Scientist: The target is the molybdenum cofactor carrier from a Marinilabiliales bacterium: MISRLRRLSGEIVFDLHNIKIISGGQSGVDRAALDFAIKYKLDCGGFCPKGRLAEDGIISGIYPLIETNSSLYKERTRLNVEISDALLIIYENNIGSGTQLAIEVAKTLNKDYHVIQVPSDEIHIDRILKWLLFLKPANINIAGPRESNDKGIYLHTIEFLEQLYGKK

The starting nanobody, numbered sequentially along its chain, is: QVQLQESGGGLVQAGGSLRLSCAASGTSISSFTFGWYRQAPGKERELVAGINSKDNTEYADSVKSRFTISRDNAKNTVYLQMNSLKPEDTAVYYCAAAELSDDGGIYWGQGTQVTVSS

Every structure and binding outcome here is a prediction, with no experimental measurement behind it.

The first variant has N52->L in CDR2 and S101->A in CDR3. N52 hydrogen-bonds to the backbone of target D56, while S101 grazes target Y73 and R146. Is predicted complex formation favoured or disfavoured?

Colleague: Strongly disfavoured, and no reliable binding mode emerges. Leucine's side chain cannot hydrogen-bond, which may matter, though the two mutations can't be separated. The starting design remains our template.

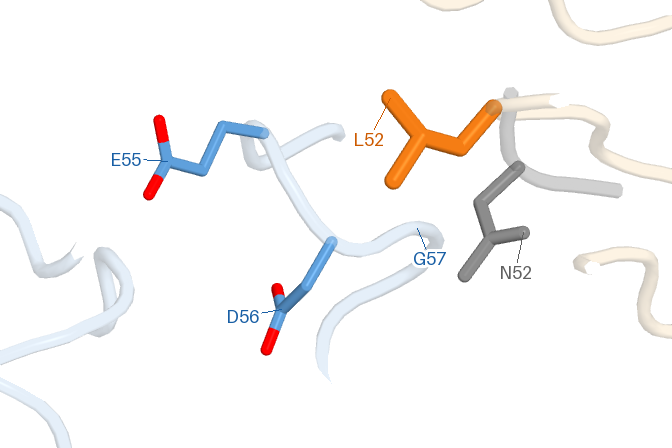
N52->L beside target E55, D56 and G57, with the old side chain gray, the new one orange and target residues blue. Here and below, any dashes link polar atoms that lie close in one sampled model; the discussion ignores those that don't recur across predictions.

Scientist: Next are G50->F in CDR2 and G105->Y in CDR3. G50 brushes target I58, and G105 skims target S71, L72 and Y73. Tell me plainly whether they help or harm predicted binding.

Colleague: They harm it severely, leaving the nanobody's placement uncertain. Glycine has no side chain, so either ring might demand space that isn't there.

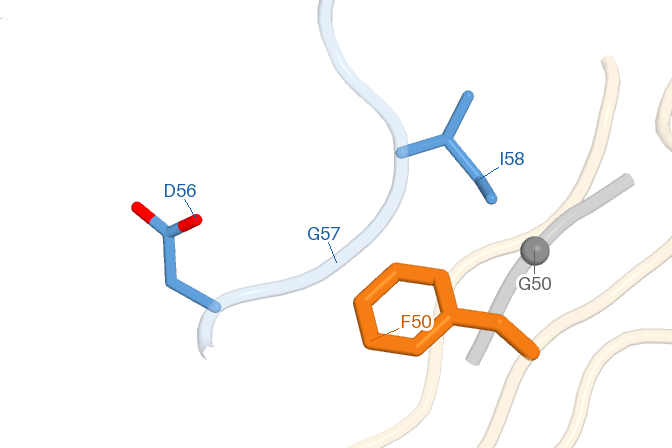
G50->F near target D56, G57 and I58.

Scientist: Framework residue E58 rests against target I58, and S101 lies at the edge of target Y73 and R146. Determine whether computed binding rises after E58->N and S101->T.

Colleague: No, it falls. N58 still meets target I58, but T101 has no lasting contact. Binder L100 gains a backbone hydrogen bond to target R146, and D103 a salt bridge to target K74. However, N52 loses its bond to target D56, which may outweigh those gains.

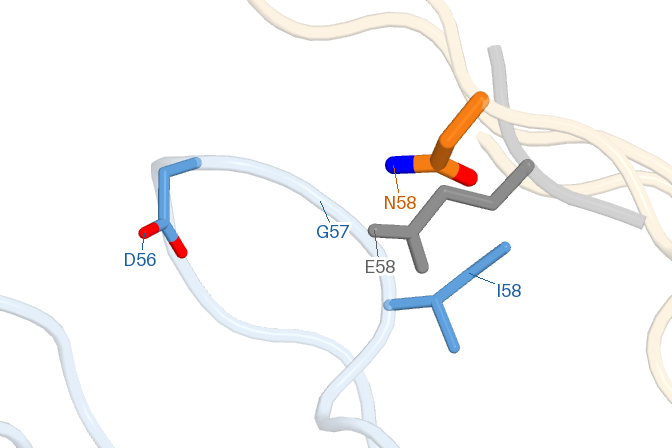
E58->N alongside target D56, G57 and I58.

Scientist: G105 only skims the target's S71 to Y73 stretch. Is this binder improved by G105->I alone?

Colleague: It appears not; predicted binding is about the same. I105 lies against target S71 and L72, binder I106 reaches target Y73, and W108 hydrogen-bonds to target S71. Meanwhile D102 lets go of target G98, so gains and losses may cancel. The template is unchanged.

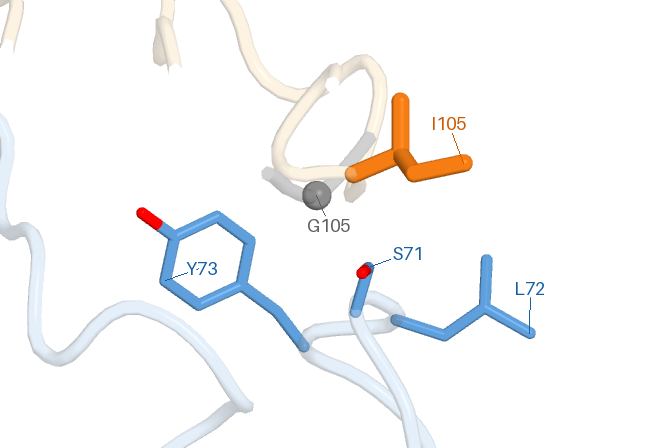
G105->I with target S71, L72 and Y73.

Scientist: In CDR1, T33 sits against target L53 and G57 and hydrogen-bonds to the backbone of target A54 and E55. E58 touches target I58. Is modelled association favoured or disfavoured by T33->I with E58->K?

Colleague: Heavily disfavoured, with no dependable arrangement to inspect. Isoleucine keeps threonine's branching but lacks the hydroxyl that suits exposed backbone. The charge reversal at binder position 58 could also contribute.

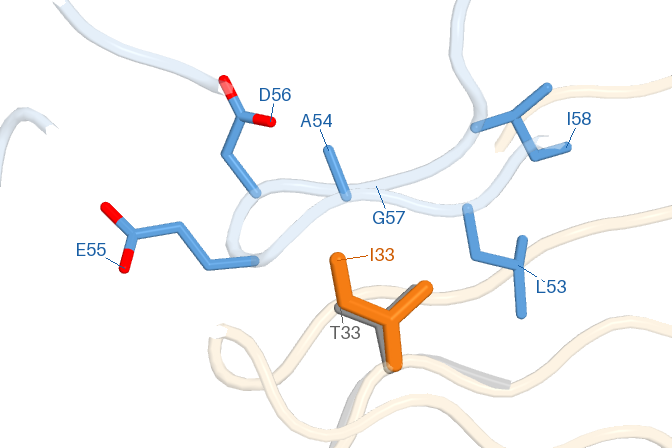
T33->I laid onto the earlier design's pose, with target residues L53 through I58.

Scientist: In CDR3, D102 hydrogen-bonds to target S97 and G98 and forms a salt bridge with target R146. G105 brushes target S71 to Y73. Do D102->Y and G105->T help or harm expected binding?

Colleague: They harm it. The new contacts are uncertain, but a bulky, neutral tyrosine cannot reproduce aspartate's charge pairing, which is one possible cause.

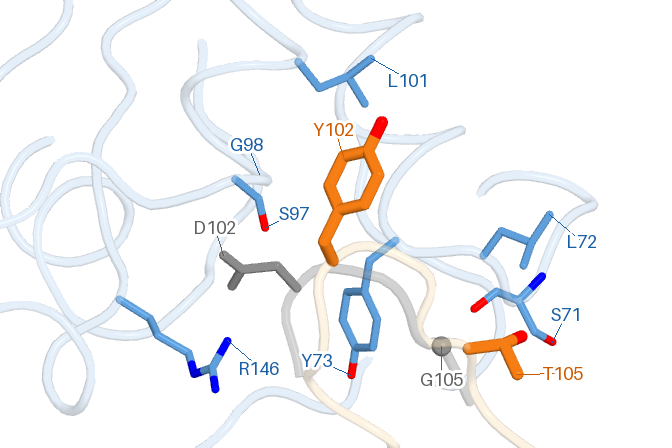
D102->Y and G105->T among target residues including S71, Y73, S97, G98 and R146.

Scientist: G35 in CDR1 lightly touches target L53, and G104 in CDR3 shares a backbone hydrogen bond with target Y73. Does predicted binding rise after G35->S and G104->F?

Colleague: No, it falls sharply, and the complex is poorly defined. Glycine may permit a backbone shape at binder position 104 that phenylalanine resists, although the serine could also be responsible.

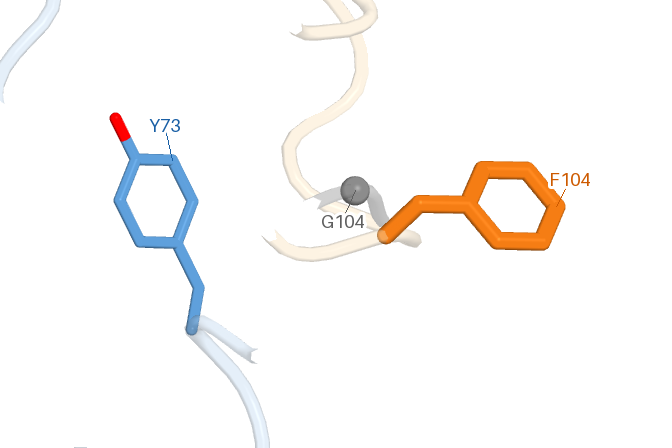
G104->F next to target Y73.

Scientist: I106 in CDR3 nestles against target P49, G51 and L53, and its backbone hydrogen-bonds to target S71. Is the binder improved by I106->T?

Colleague: It appears so; predicted binding strengthens, and this becomes the template. T106 keeps the contact with target L53 and the backbone-to-backbone bond with target S71, but gives up target P49 and G51. Those contacts don't explain the gain. Perhaps a smaller, polar side chain is more comfortable beside these loops.

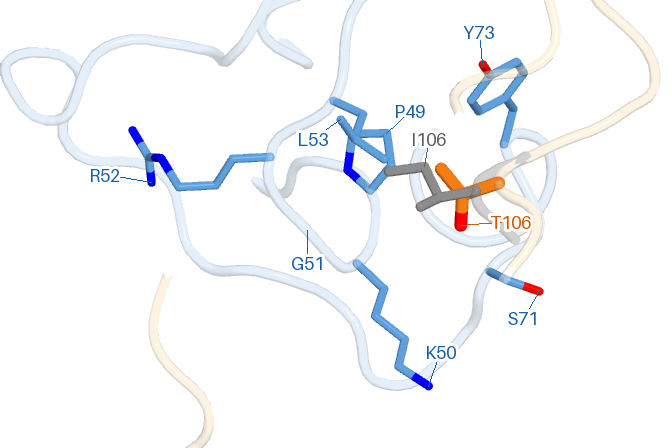
I106->T with target P49 through L53, S71 and Y73.

Scientist: On the T106 template, take D102->E and G104->F. The aspartate engages target S97, G98 and R146, and the glycine bonds to the backbone of target Y73. Is complex formation favoured or disfavoured in the prediction?

Colleague: Greatly disfavoured, without a trustworthy geometry. Glutamate keeps the charge but may reach too far for the same hydrogen bonds. G104->F has now appeared in two large setbacks, though never alone.

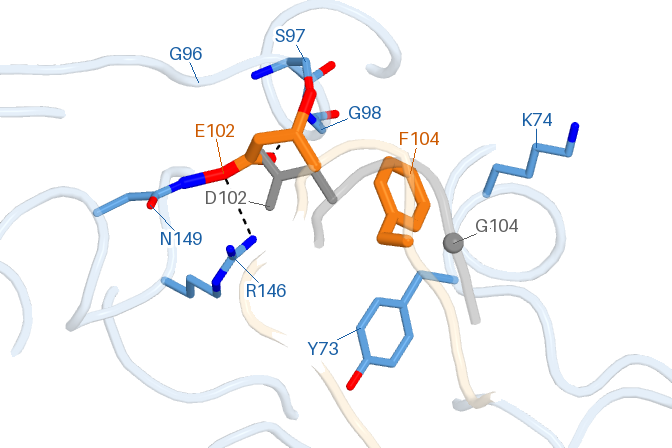
D102->E and G104->F near target residues including Y73, S97, G98 and R146.

Scientist: L100 in CDR3 touches target E55 and makes a backbone hydrogen bond to target R146. In this template, G105's backbone bonds to target Y73. Tell me whether L100->F with G105->I helps or harms modelled binding.

Colleague: It helps, and both join the template. F100 keeps leucine's contacts and also lies against target A54, Y73 and R146, while I105 covers target S71 and L72. Binder T106 gains a hydrogen bond to target Y73, although T33, E99 and D102 lose hydrogen bonds.

A broad aromatic ring plausibly suits a surface lined by tyrosine and arginine. G105->I alone was neutral, but that was before T106, so the credit stays with the pair.

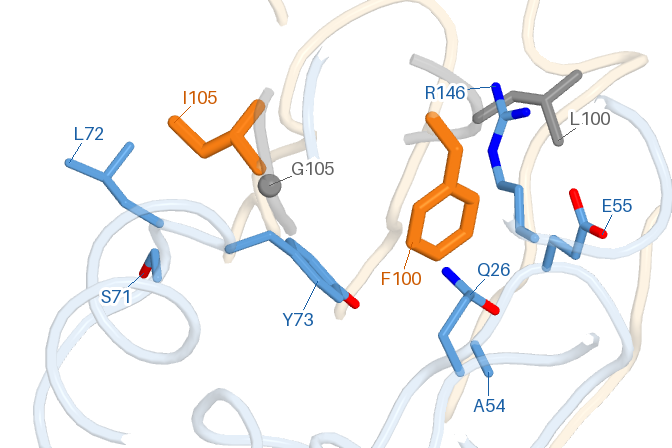
L100->F and G105->I with target residues including A54, E55, S71, L72, Y73 and R146.

Scientist: S28 in CDR1 has no persistent target contact, while I105 now rests on target S71 and L72. Determine whether expected binding rises after S28->T and I105->S.

Colleague: No, it falls. T28 still has no stable contact, and S105 merely grazes the target. T106 loses its hydrogen bond to target Y73, though it gains one to target S71. Serine is probably too small to replace isoleucine's packing, but T28 isn't ruled out.

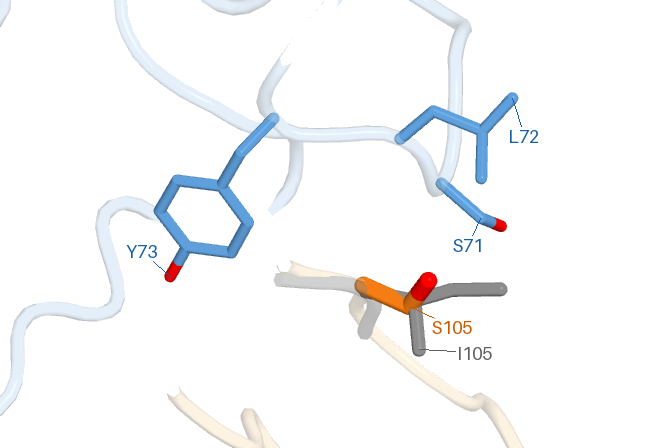
I105->S beside target S71, L72 and Y73.

Scientist: A97 in CDR3 just reaches target L53, and I105 covers target S71 and L72. Is this binder improved by A97->F with I105->Q?

Colleague: It appears not; computed binding worsens greatly. F97 makes no more of target L53 than alanine does, and Q105 finds no lasting partner. The bond from T106 to target Y73 goes, as does N52's packing against target D56. The ring may disturb the binder's loops, while glutamine gives up a nonpolar contact.

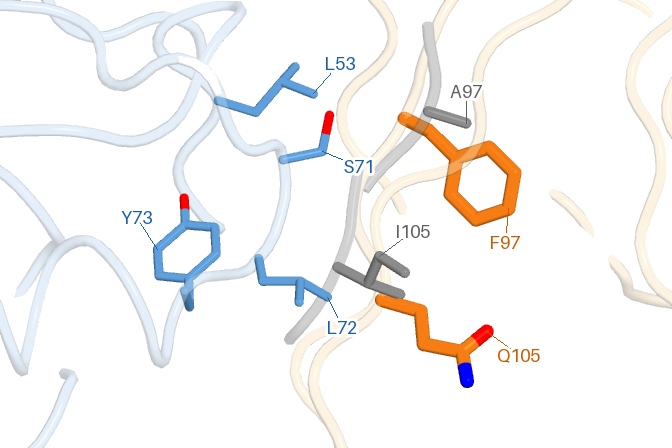
I105->Q and A97->F with target L53, S71, L72 and Y73.

Scientist: G35 makes faint contact with target L53, as S101 does with target R146. Do G35->Y and S101->L favour or disfavour the predicted complex?

Colleague: They strongly disfavour it, and no clear docking emerges. Tyrosine may overcrowd the space at binder position 35, and leucine offers no polar partner to the target's arginine.

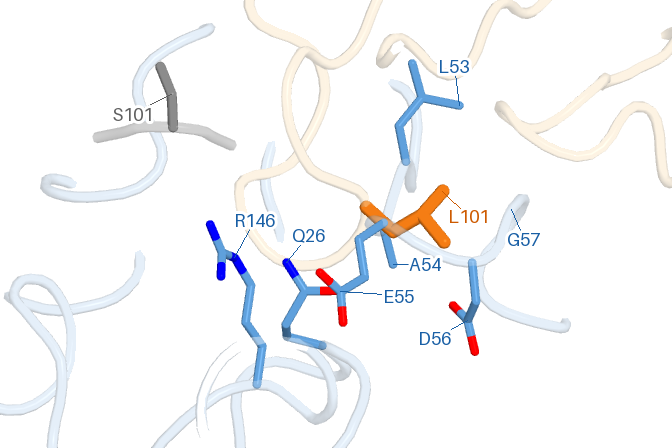
S101->L laid onto the earlier design's pose, with target Q26, L53 through G57, and R146.

Scientist: N52 touches target D56 and bonds to its backbone, while I105 lies along target S71 and L72. Plainly, do N52->F and I105->R help or harm predicted binding?

Colleague: They harm it badly, and the interface can't be located reliably. Phenylalanine removes a hydrogen-bonding amide, and arginine puts a long, charged chain where a compact, nonpolar one sits. Either could be costly.

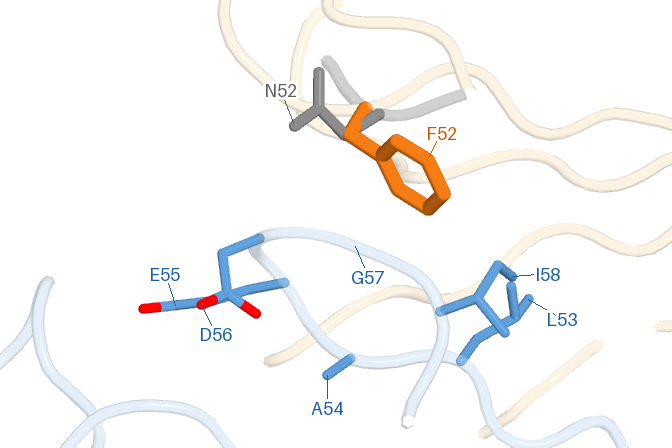
N52->F near target residues L53 through I58.

Scientist: F34 in CDR1 brushes target L53 and I58, and I105 meets target S71 and L72. Does modelled binding rise after F34->L and I105->T?

Colleague: No, it drops steeply. L34 grazes only target L53. T105 touches target L72 and bonds to the backbone of target S71, while T106 loses its bond to target Y73. Other contacts are gained, so the size of the drop is hard to explain. F34 may support the nanobody's own fold.

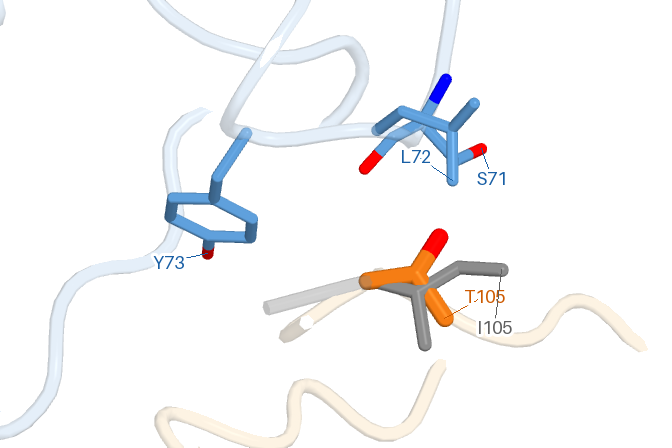
I105->T alongside target S71, L72 and Y73.

Scientist: S101 sits at the fringe of target R146, with I105 against target S71 and L72. Is the binder improved by S101->R and I105->A?

Colleague: It appears not; predicted binding weakens. R101 hardly engages target R146, A105 retains only target L72, and T106 again loses its bond to target Y73. Both repulsion between the arginines and reduced packing are plausible causes.

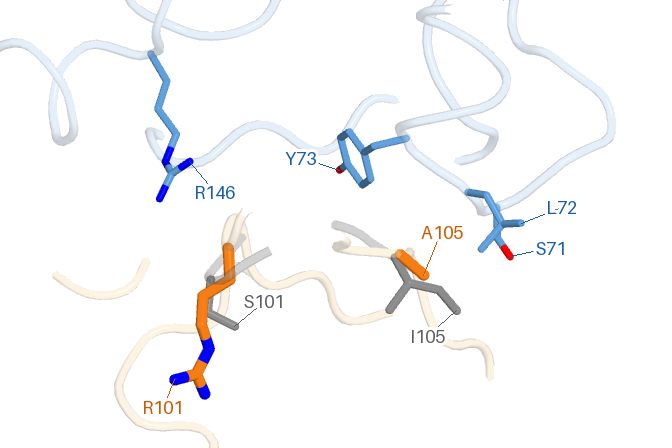
I105->A and S101->R with target S71, L72, Y73 and R146.

Scientist: N52 bonds to the backbone of target D56. D103 in CDR3 leans on target K74 and hydrogen-bonds to target S97. Is computed association favoured or disfavoured by N52->Y with D103->G?

Colleague: Strongly disfavoured, with no convincing placement. Every variant replacing N52 with a bulkier, more hydrophobic residue has fared similarly. That suggests the small amide suits this target loop, although each variant carries a second mutation.

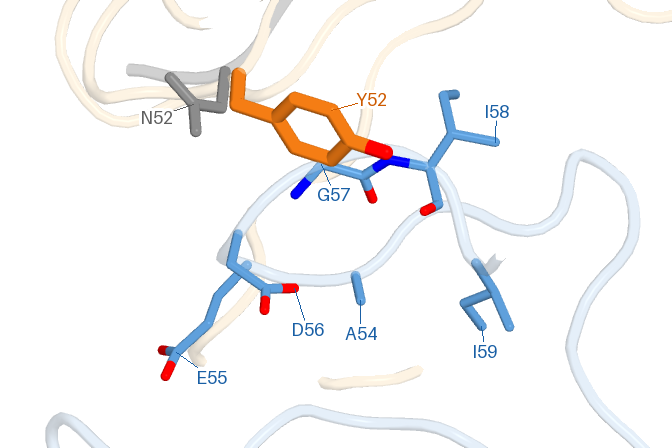
N52->Y laid onto the earlier design's pose, with target residues A54 through I59.

Scientist: Now take S101->E with D103->G. The serine scarcely reaches target R146, and the aspartate contacts target K74 and S97. Tell me whether the pair helps or harms predicted binding.

Colleague: It helps, and both enter the template. E101 forms a salt bridge with target R146, while G103 only skims target Y73, K74 and S97. Binder F100 also gains target L53, and E58 meets target I58. Charge pairing is a likely contributor, and glycine may let the loop adjust, but neither effect is isolated. D103->G is evidently tolerable here, which points further toward N52->Y in the previous setback.

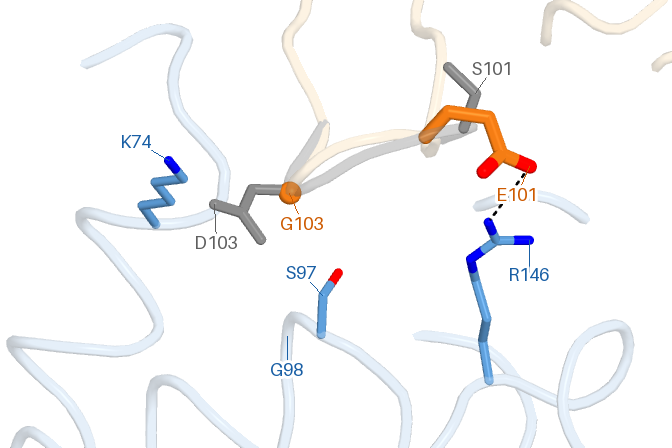
D103->G and S101->E near target K74, S97, G98 and R146.

Scientist: Which design is best overall?

Colleague: The current template, carrying L100->F, S101->E, D103->G, G105->I and I106->T, all in CDR3. It is predicted to bind far better than the start, with a confidently modelled interface. Its sequence is: QVQLQESGGGLVQAGGSLRLSCAASGTSISSFTFGWYRQAPGKERELVAGINSKDNTEYADSVKSRFTISRDNAKNTVYLQMNSLKPEDTAVYYCAAAEFEDGGITYWGQGTQVTVSS

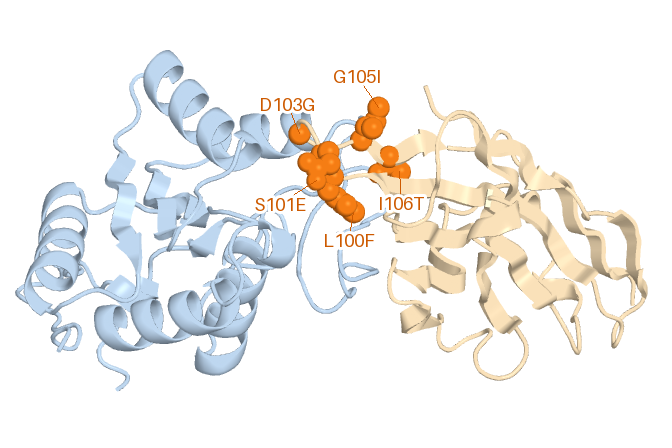
The whole final complex, with the target pale blue, the binder pale orange and side chains that differ from the start as orange spheres.

Scientist: What does this target want from a binder?

Colleague: The predictions favour a CDR3 that runs along target S71 to Y73, held by backbone hydrogen bonds from G104 and T106. Threonine at 106 is the only improvement shown by a single mutation, and in the final design it also bonds to target Y73. Isoleucine at 105 supplies packing, and every paired variant replacing it does worse. The predictions also favour aromatic F100 against target L53, A54, E55, Y73 and R146, and acidic E101 facing target R146, accompanied by flexible G103.

Outside CDR3, they favour keeping small, polar T33 and N52, which bond to the backbone of target A54 to D56. The framework takes part too: Y37 and W108 meet target G51, R45 pairs with target E67, and L47 and E58 touch target I58.

The predictions argue against hydrophobic replacements for binder T33 or N52, large rings at G35, G50, A97 or G104, positive charge at 101, and changes to F34, E58 or D102. Those cautions all come from paired mutations, so each remains an inference.